Designing a minibinder against a Phascolarctobacterium thioesterase domain-containing protein

Target sequence: MVEAEKIKAKVSEIYSHNNFMQECGIYIVDMSCGSATVAVKVDPERHANLNGMAHGGLVATLADNATGIAGATIGKRVVTSTIATDFIKGAPVGTTISATSRITHADDRLVTINIEVRDLDNDTLVAKATAAMIVVDTFAGIPEKW

Starting binder sequence: SSKKELQLIMAIFPFAEEFRKAGGNGIKLHVKLHDAMMDLKAQGKTAEEIYETLKAIFEREMAKLN

Backbone model:
């Protein structure tokens, strides 16, 4: 939809200013109302643990970035209160992993989110996470539903 | 420059969406196009050269669905 493309462009512009995301090499690959998917290629020199797998911190960071963006897709600026990540399977260096967030509840104070992290090359589940996010502002021009 | 980079990044979304609507894996195509873009940028390619390559990749992947 043309309207959906305008909203996606607006969210992408907002997150183009997120220096932490840029430093990690994290990028947006999909958005819908209440959901976002981000990806990162696991870099052997920046992202690996001592076993040649994606560092648990990278996995958790990817999940957290997906939550912030999901909030923005419903016009809400959020900050993380809690994020709990259950690590299921390692993702080898050189693979691309994705985190997909889906809002489970939203009001003017709180957003709760489920996140799934997957290895896109091996088609395996890497982690599941849940998050509680605090609403601290709104984004003009992004409706709550679209 | 940064405006051109954002425009290039935003060009990938319609390709991935069209691929998904045709029955393909849109997220995997987006990742493939992003990787190609980063590789071509590291080679010093222009935004126009990068776009043409991404479009060629998209067209090739679309053809595989038929």

All structures and binding effects described here are predicted by computation, and none has been measured.

1. Problem: Take the starting binder as the template, the best design so far, and make the mutations Met10→Ala in helix 1 and Val31→Ile in helix 2. Which is predicted to bind more tightly? Solution: The template, by a wide margin. Met10 rests against the target's Ala9, which the short alanine no longer holds. Ile31 keeps valine's contact with target Thr96 and adds Tyr27. Elsewhere, the binder's Leu6 gains target Ser16, but its Ile27 leaves Leu120 and its Lys28 loses a salt bridge to Asp123. The added contacts apparently cannot repay these losses.

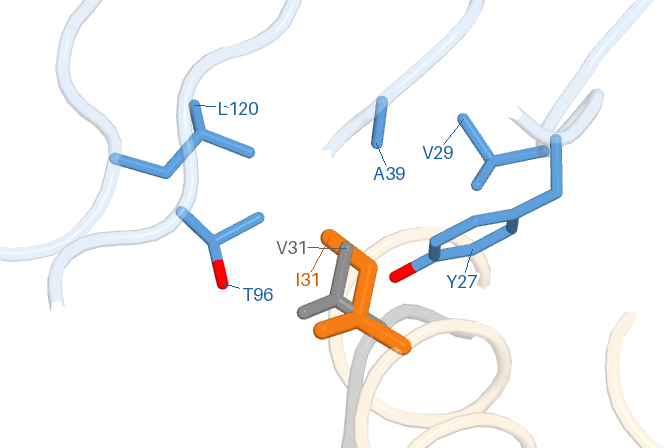
Val31→Ile near target Tyr27 and Thr96, with the old side chain in gray, the new one in orange and target residues in blue. Throughout, dashed lines are the polar contacts of just the one model drawn; a bond that most other predictions lack is treated as absent in the text.

2. Problem: Would Phe13→Leu in helix 1, with Lys28→Glu in helix 2, improve predicted binding? Solution: Probably not; it looks far worse. The Phe13 ring lies across a target strand at Ile28, Val29 and Met31, whereas leucine only grazes the surface. Lys28 hydrogen-bonds to the backbone of target Leu120 and pairs with Asp123; negatively charged glutamate does neither. The binder's Ile27 also loses Leu120. Either mutation could account for the drop.

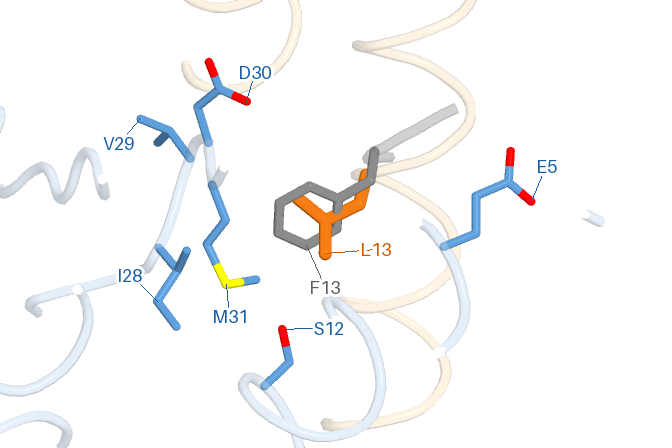
Phe13→Leu with target Ile28, Val29 and Met31.

3. Problem: Is the design with Ile27→Val and Lys28→Glu, both in helix 2, a stronger predicted binder than the template? Solution: No, much weaker. The shorter Val27 touches target Val29 instead of Leu120, and Glu28 again has no lasting contact. Placing an acid where lysine met the target's Asp123 is a plausible cause, though the paired mutation prevents a firm assignment.

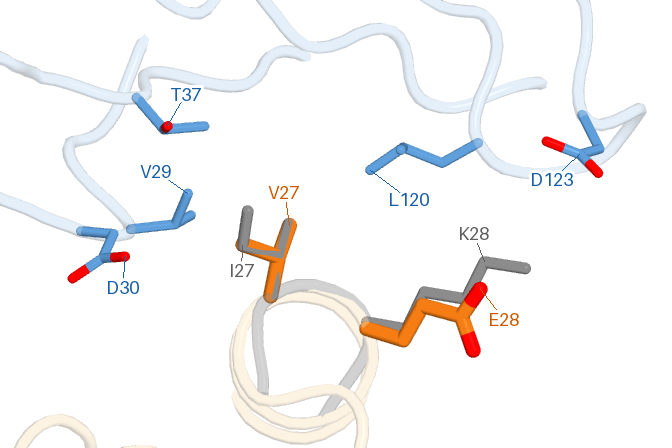
Ile27→Val and Lys28→Glu with target Val29, Leu120 and Asp123.

4. Problem: In helix 2, do Lys28→Asn and His30→Val help or hurt predicted binding? Solution: They hurt. Asparagine, short and neutral, only brushes target Leu120 and forms no salt bridge. His30 hydrogen-bonds to the backbone of target Ile28 and Val29; valine still leans on Val29 but has no polar side-chain atoms to make such bonds. The binder's Leu6 gains target Ser12 and its Arg20 pairs with Asp30, seemingly too little to compensate.

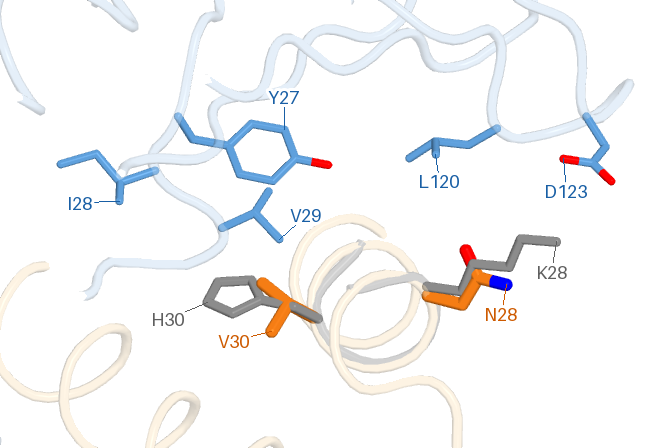
His30→Val and Lys28→Asn with target Ile28, Val29, Leu120 and Asp123.

5. Problem: Compare the template with a design carrying Ile12→Met in helix 1 and His34→Tyr in helix 2. Which should bind more tightly? Solution: The new design is predicted to, and it becomes the template. Neither residue at position 12 holds a contact with the target. Tyr34, like histidine, sits against target Tyr27, and the binder's Leu6 adds Ser12. A larger aromatic ring may cover Tyr27 better, but its effect cannot be separated from that of Met12.

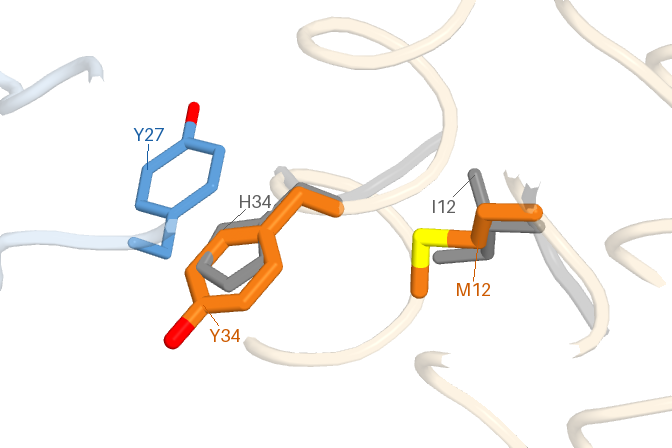
His34→Tyr and Ile12→Met with target Tyr27.

6. Problem: Would Pro14→Lys in helix 1 and Val31→Tyr in helix 2 make a better predicted binder? Solution: Probably not; it looks worse. Proline's faint contact with target Glu5 disappears. Tyr31 keeps Thr96, reaches the target's Tyr27 and Leu120, and hydrogen-bonds to Asp121, yet the binder's Leu6 loses both Ser12 and Glu13. The bulky ring may shift the binder, or removing proline may reshape helix 1. More contacts at one position need not improve the whole.

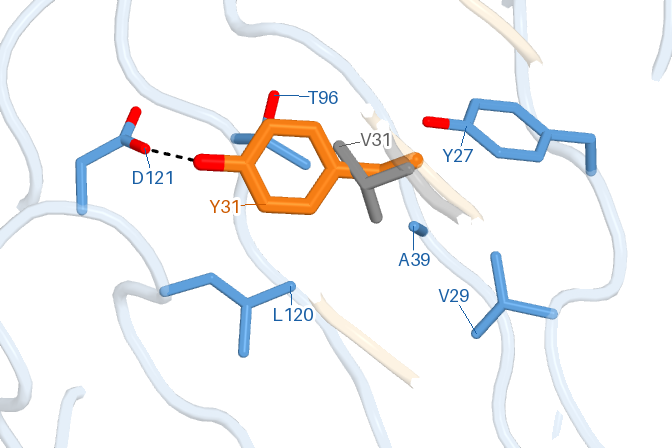
Val31→Tyr with target Tyr27, Thr96, Leu120 and Asp121.

7. Problem: With Leu6→Gln and Phe13→Val in helix 1, is the binder predicted to be stronger? Solution: No, far weaker. Leu6 lies against Ser12 and Glu13 on a target helix, while polar glutamine just skims Ser12 and Ser16. Val13 gives up the ring's hold on the target strand and scarcely reaches Lys8. The binder's Met10 loses its own contact with Lys8, although Ile27 gains Val29. Helix 1 appears to lose much of its grip.

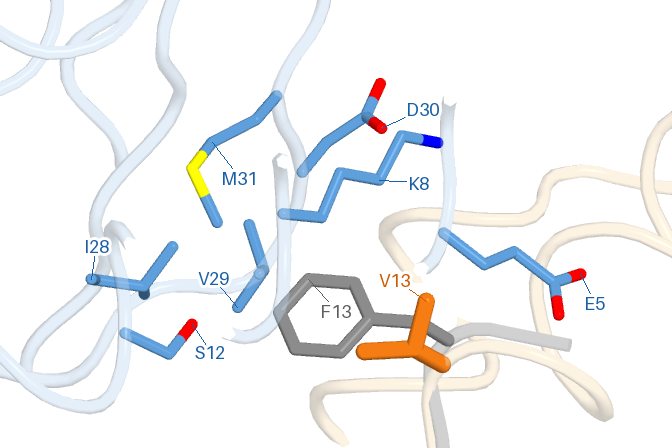
Phe13→Val with target Lys8, Ile28, Val29 and Met31.

8. Problem: Do Ile9→Gln and Glu17→Asp, both in helix 1, help or hurt in the prediction? Solution: They help, and this design becomes the template, keeping Met12 and Tyr34. Neither position touches the target steadily before or after. One mutation replaces a hydrophobic side chain with a polar one and the other shortens an acid, but the contacts do not explain the gain.

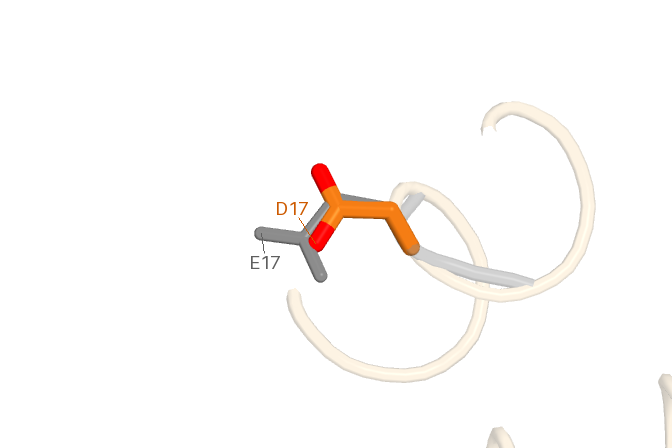
Glu17→Asp, with no target residue close enough to be drawn.

9. Problem: Which is expected to bind more tightly, the template or a design with Ser2→Asn in helix 1 and Thr53→Val in helix 3? Solution: Neither; they look equivalent, so the template stays. Both positions remain off the interface, which probably explains why these modest changes of size and polarity pass unnoticed.

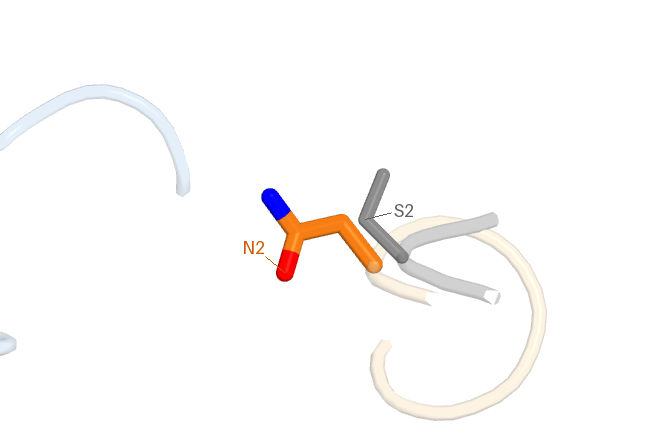
Ser2→Asn, with no target residue near enough to show.

10. Problem: Would Arg20→Lys in helix 1 and Ala42→Lys in helix 2 improve predicted binding? Solution: Probably not; it looks unchanged. Arg20 has no steady partner in the template, and Lys20 keeps the positive charge while only just reaching target Asp30. Position 42 stays clear of the target. The binder's Ile27 picks up Val29 to no evident benefit, and the template is retained.

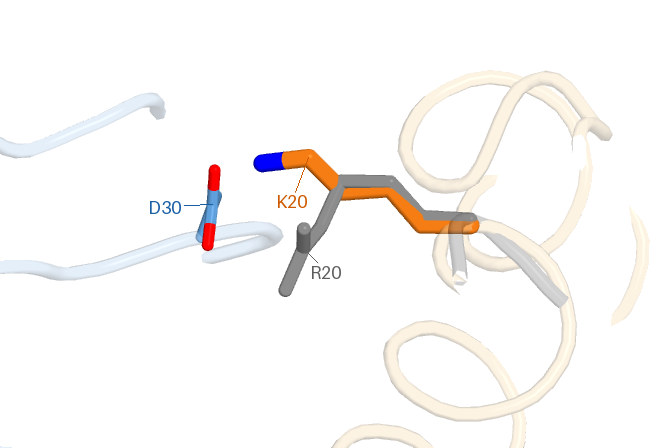
Arg20→Lys with target Asp30.

11. Problem: Is the design with Met38→Glu in helix 2 and Thr46→Ser in a loop a stronger predicted binder? Solution: No, it is about equal, and the template stands. Neither position engages the target with either side chain, so even the added negative charge seems to be tolerated.

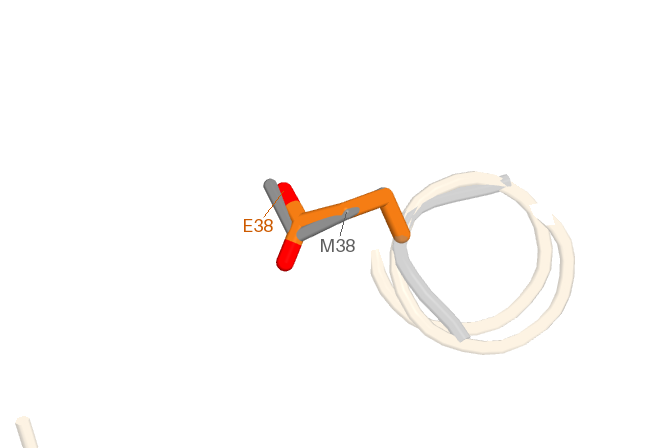
Met38→Glu, with no target residue within drawing range.

12. Problem: Do Met10→Tyr in helix 1 and His30→Ile in helix 2 help or hurt predicted binding? Solution: They hurt badly. Tyr10 touches target Ala9 and hydrogen-bonds to its backbone, but loses methionine's contact with Lys8. Ile30 stays against target Val29 without histidine's backbone hydrogen bond. The binder's Phe13 loses Val29 and Asp30, contacts it makes in the current template, and Ile27 trades Thr37 for Val29. The mutations seem to unsettle neighboring contacts as well as their own.

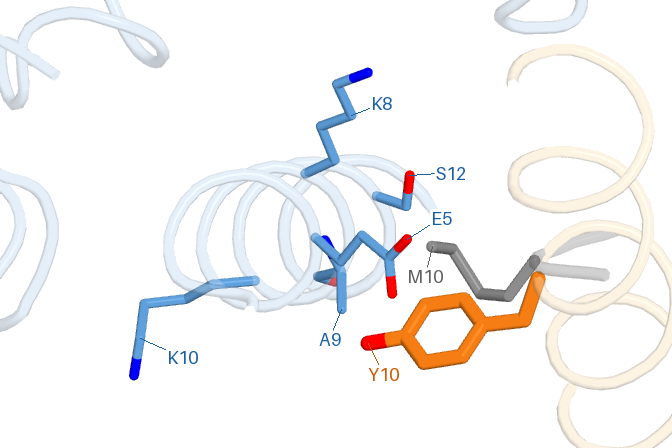
Met10→Tyr with target Lys8 and Ala9.

13. Problem: Set Phe13→Ser in helix 1 and Lys28→Tyr in helix 2 against the template. Which has the tighter predicted binding? Solution: The template, by far. The new design cannot be placed reliably on the target, so its contacts are unknown. Serine lacks the ring that covers target Ile28 through Met31, and tyrosine lacks the charge that pairs with Asp123, so two anchors are probably lost at once.

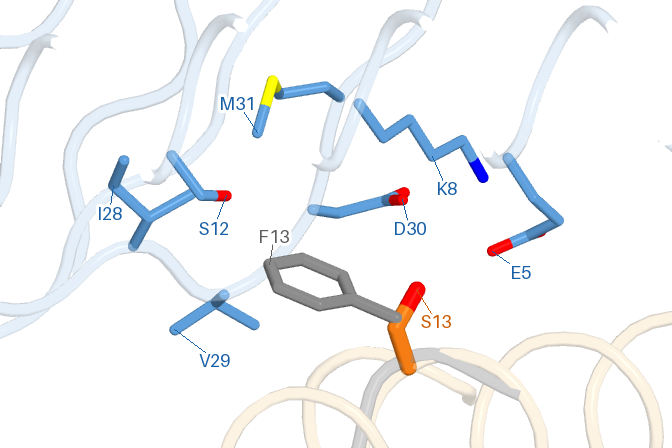
Phe13→Ser with target Ile28, Val29, Asp30 and Met31.

14. Problem: Would the binder be expected to gain from Met10→Trp in helix 1 and Ile27→Gln in helix 2? Solution: Probably not; predicted binding is much worse. Trp10 touches target Ala9 and Glu13 but leaves Lys8. Gln27 keeps target Thr37 and hydrogen-bonds to it, but gives up isoleucine's hydrophobic contact with Leu120. The binder's Lys28 loses its backbone hydrogen bond, Phe13 loses Asp30, and Leu6 slides from Ser12 to Ser16. One new hydrogen bond appears poor compensation for this disturbed fit.

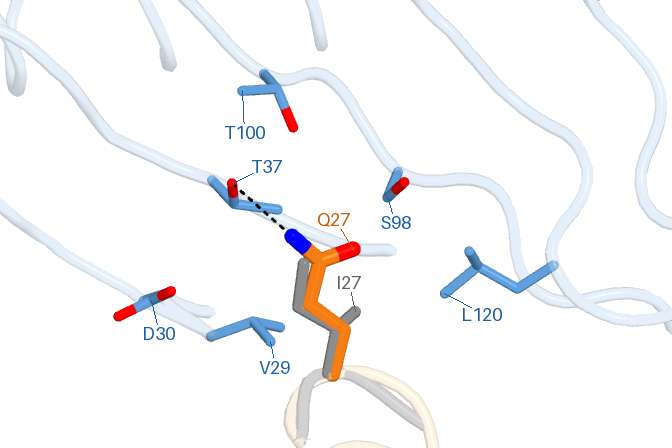
Ile27→Gln with target Thr37 and Leu120.

15. Problem: Do Leu6→Lys and Phe13→Ala in helix 1 give a stronger predicted binder? Solution: No, a much weaker one. Neither new side chain holds the target, even though lysine could in principle pair with its Glu13. The binder's Met10 also loses Lys8, and Lys28 loses its hydrogen bond to Leu120, while Ile27 gains Val29. As in design 7, removing both hydrophobic side chains seems to loosen helix 1.

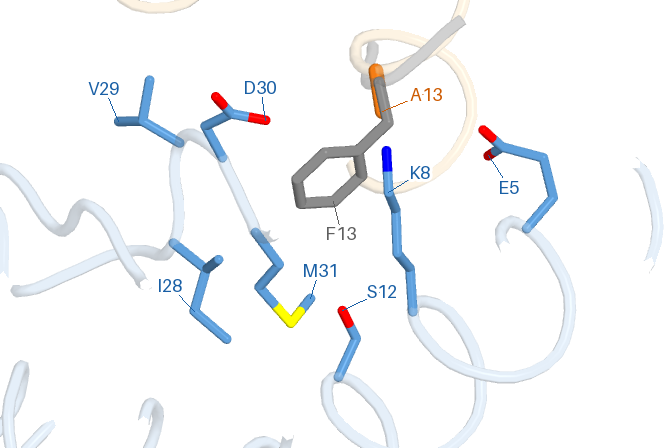
Phe13→Ala with target Ile28, Val29, Asp30 and Met31.

16. Problem: Are His30→Ile and Tyr34→Met in helix 2 predicted to help or hurt? Solution: They hurt greatly. Ile30 still touches target Val29 and Met34 still touches Tyr27, but the backbone hydrogen bond and the aromatic pairing are gone. The binder's Phe13 loses Asp30, and Ile27 gains Val29. Merely touching the same residues appears insufficient when the chemistry of the contact changes.

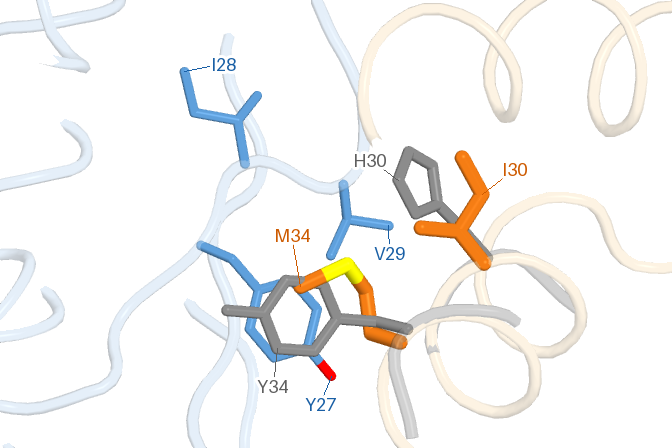
His30→Ile and Tyr34→Met with target Tyr27, Ile28 and Val29.

17. Problem: Between the template and a design with His30→Lys and Val31→Leu in helix 2, which should bind more tightly? Solution: The prediction strongly favors the template, and gives no trustworthy placement for the new design. Lysine can donate hydrogen bonds but may be too long and flexible to replace histidine at target Val29, and leucine may crowd Thr96. Without dependable contacts, both explanations are tentative.

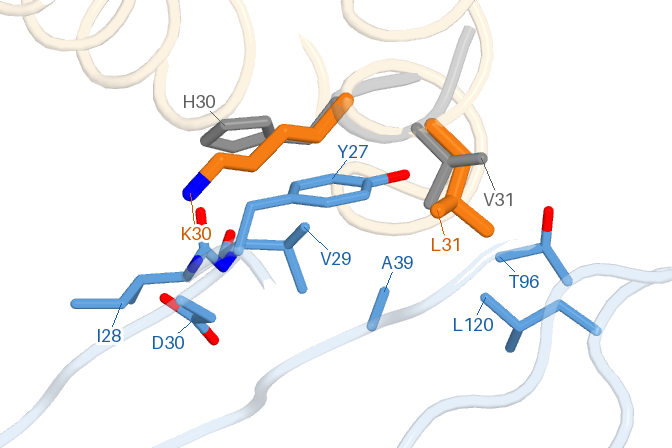
Val31→Leu and His30→Lys, laid onto the template's pose, with target Val29 and Thr96.

18. Problem: Would Ile27→Val and Tyr34→Trp in helix 2 strengthen predicted binding? Solution: Probably not; it looks about the same, so the template remains. Val27 keeps target Thr37 and Leu120 and adds Val29, while Trp34 keeps a ring against Tyr27. Both mutations preserve the kind of side chain. Valine's apparent acceptability here points toward Glu28 as the main trouble in design 3, although the templates differ.

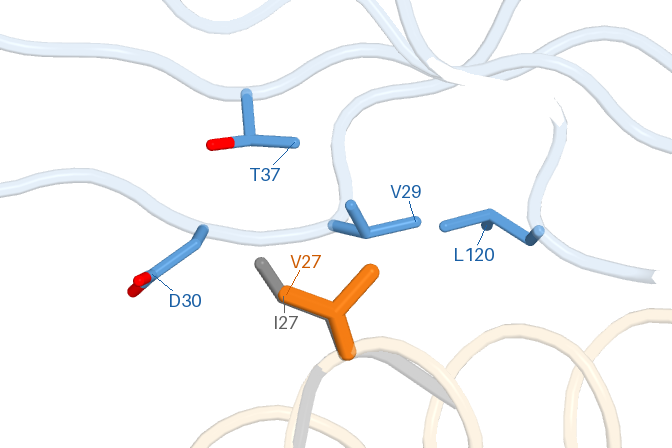
Ile27→Val with target Val29, Thr37 and Leu120.

19. Problem: Is a design with Leu6→Ala in helix 1 and Lys28→Glu in helix 2 predicted to bind more strongly? Solution: No, far more weakly. Alanine falls short of target Ser12 and Glu13, and glutamate forfeits both the Leu120 hydrogen bond and the Asp123 salt bridge. The binder's Met10 loses Lys8, Phe13 loses Asp30 and Ile27 loses Leu120, while Arg20 comes close to the target's like-charged Lys8. Both helices appear to slip.

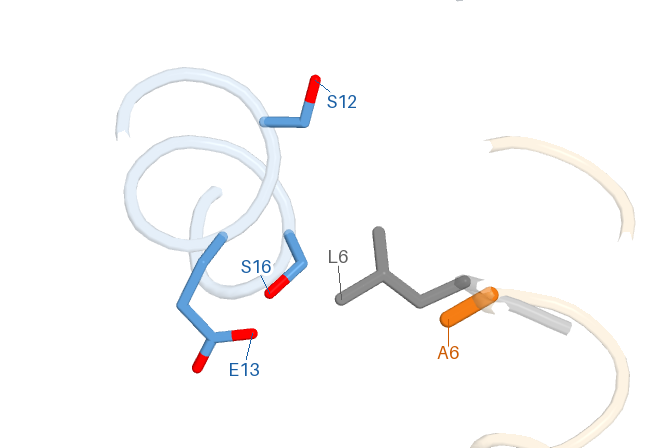
Leu6→Ala with target Ser12, Glu13 and Ser16.

The best overall is design 8, which carries Ile9→Gln, Ile12→Met, Glu17→Asp and His34→Tyr. It is predicted to bind far better than the starting binder, with a confidently modelled interface.

Final binder sequence: SSKKELQLQMAMFPFADEFRKAGGNGIKLHVKLYDAMMDLKAQGKTAEEIYETLKAIFEREMAKLN

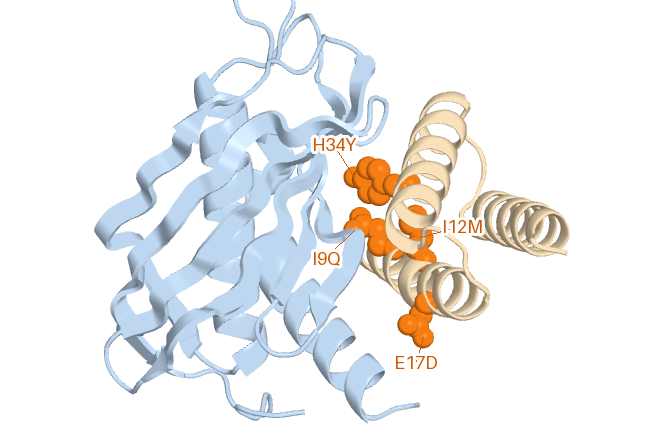
The final complex, with the target in pale blue, the binder in pale orange and side chains that differ from the start as orange spheres.

What does this target want from a binder? Because the mutations come in pairs, the preferences at single positions are inferences. In helix 1, the predictions favor hydrophobic Leu6 against target Ser12 and Glu13, flexible Met10 against Lys8 and Ala9, and the broad ring of Phe13 across Ile28 through Met31.

In helix 2, they favor a branched hydrophobic residue, isoleucine or valine, at position 27 against target Thr37 and Leu120. They also favor positively charged Lys28 for Asp123 and the Leu120 backbone, His30 for its hydrogen bond to the Val29 backbone, compact Val31 against Thr96, and tyrosine or tryptophan at position 34 against Tyr27.

The predictions disfavor designs that put small or polar residues at binder position 6, shrink Phe13, swap Met10 for alanine or an aromatic ring, make position 27 polar, remove or reverse the charge of Lys28, replace His30 or enlarge Val31. Positions away from the interface appear more forgiving, and can even bring predicted gains that the contacts leave unexplained.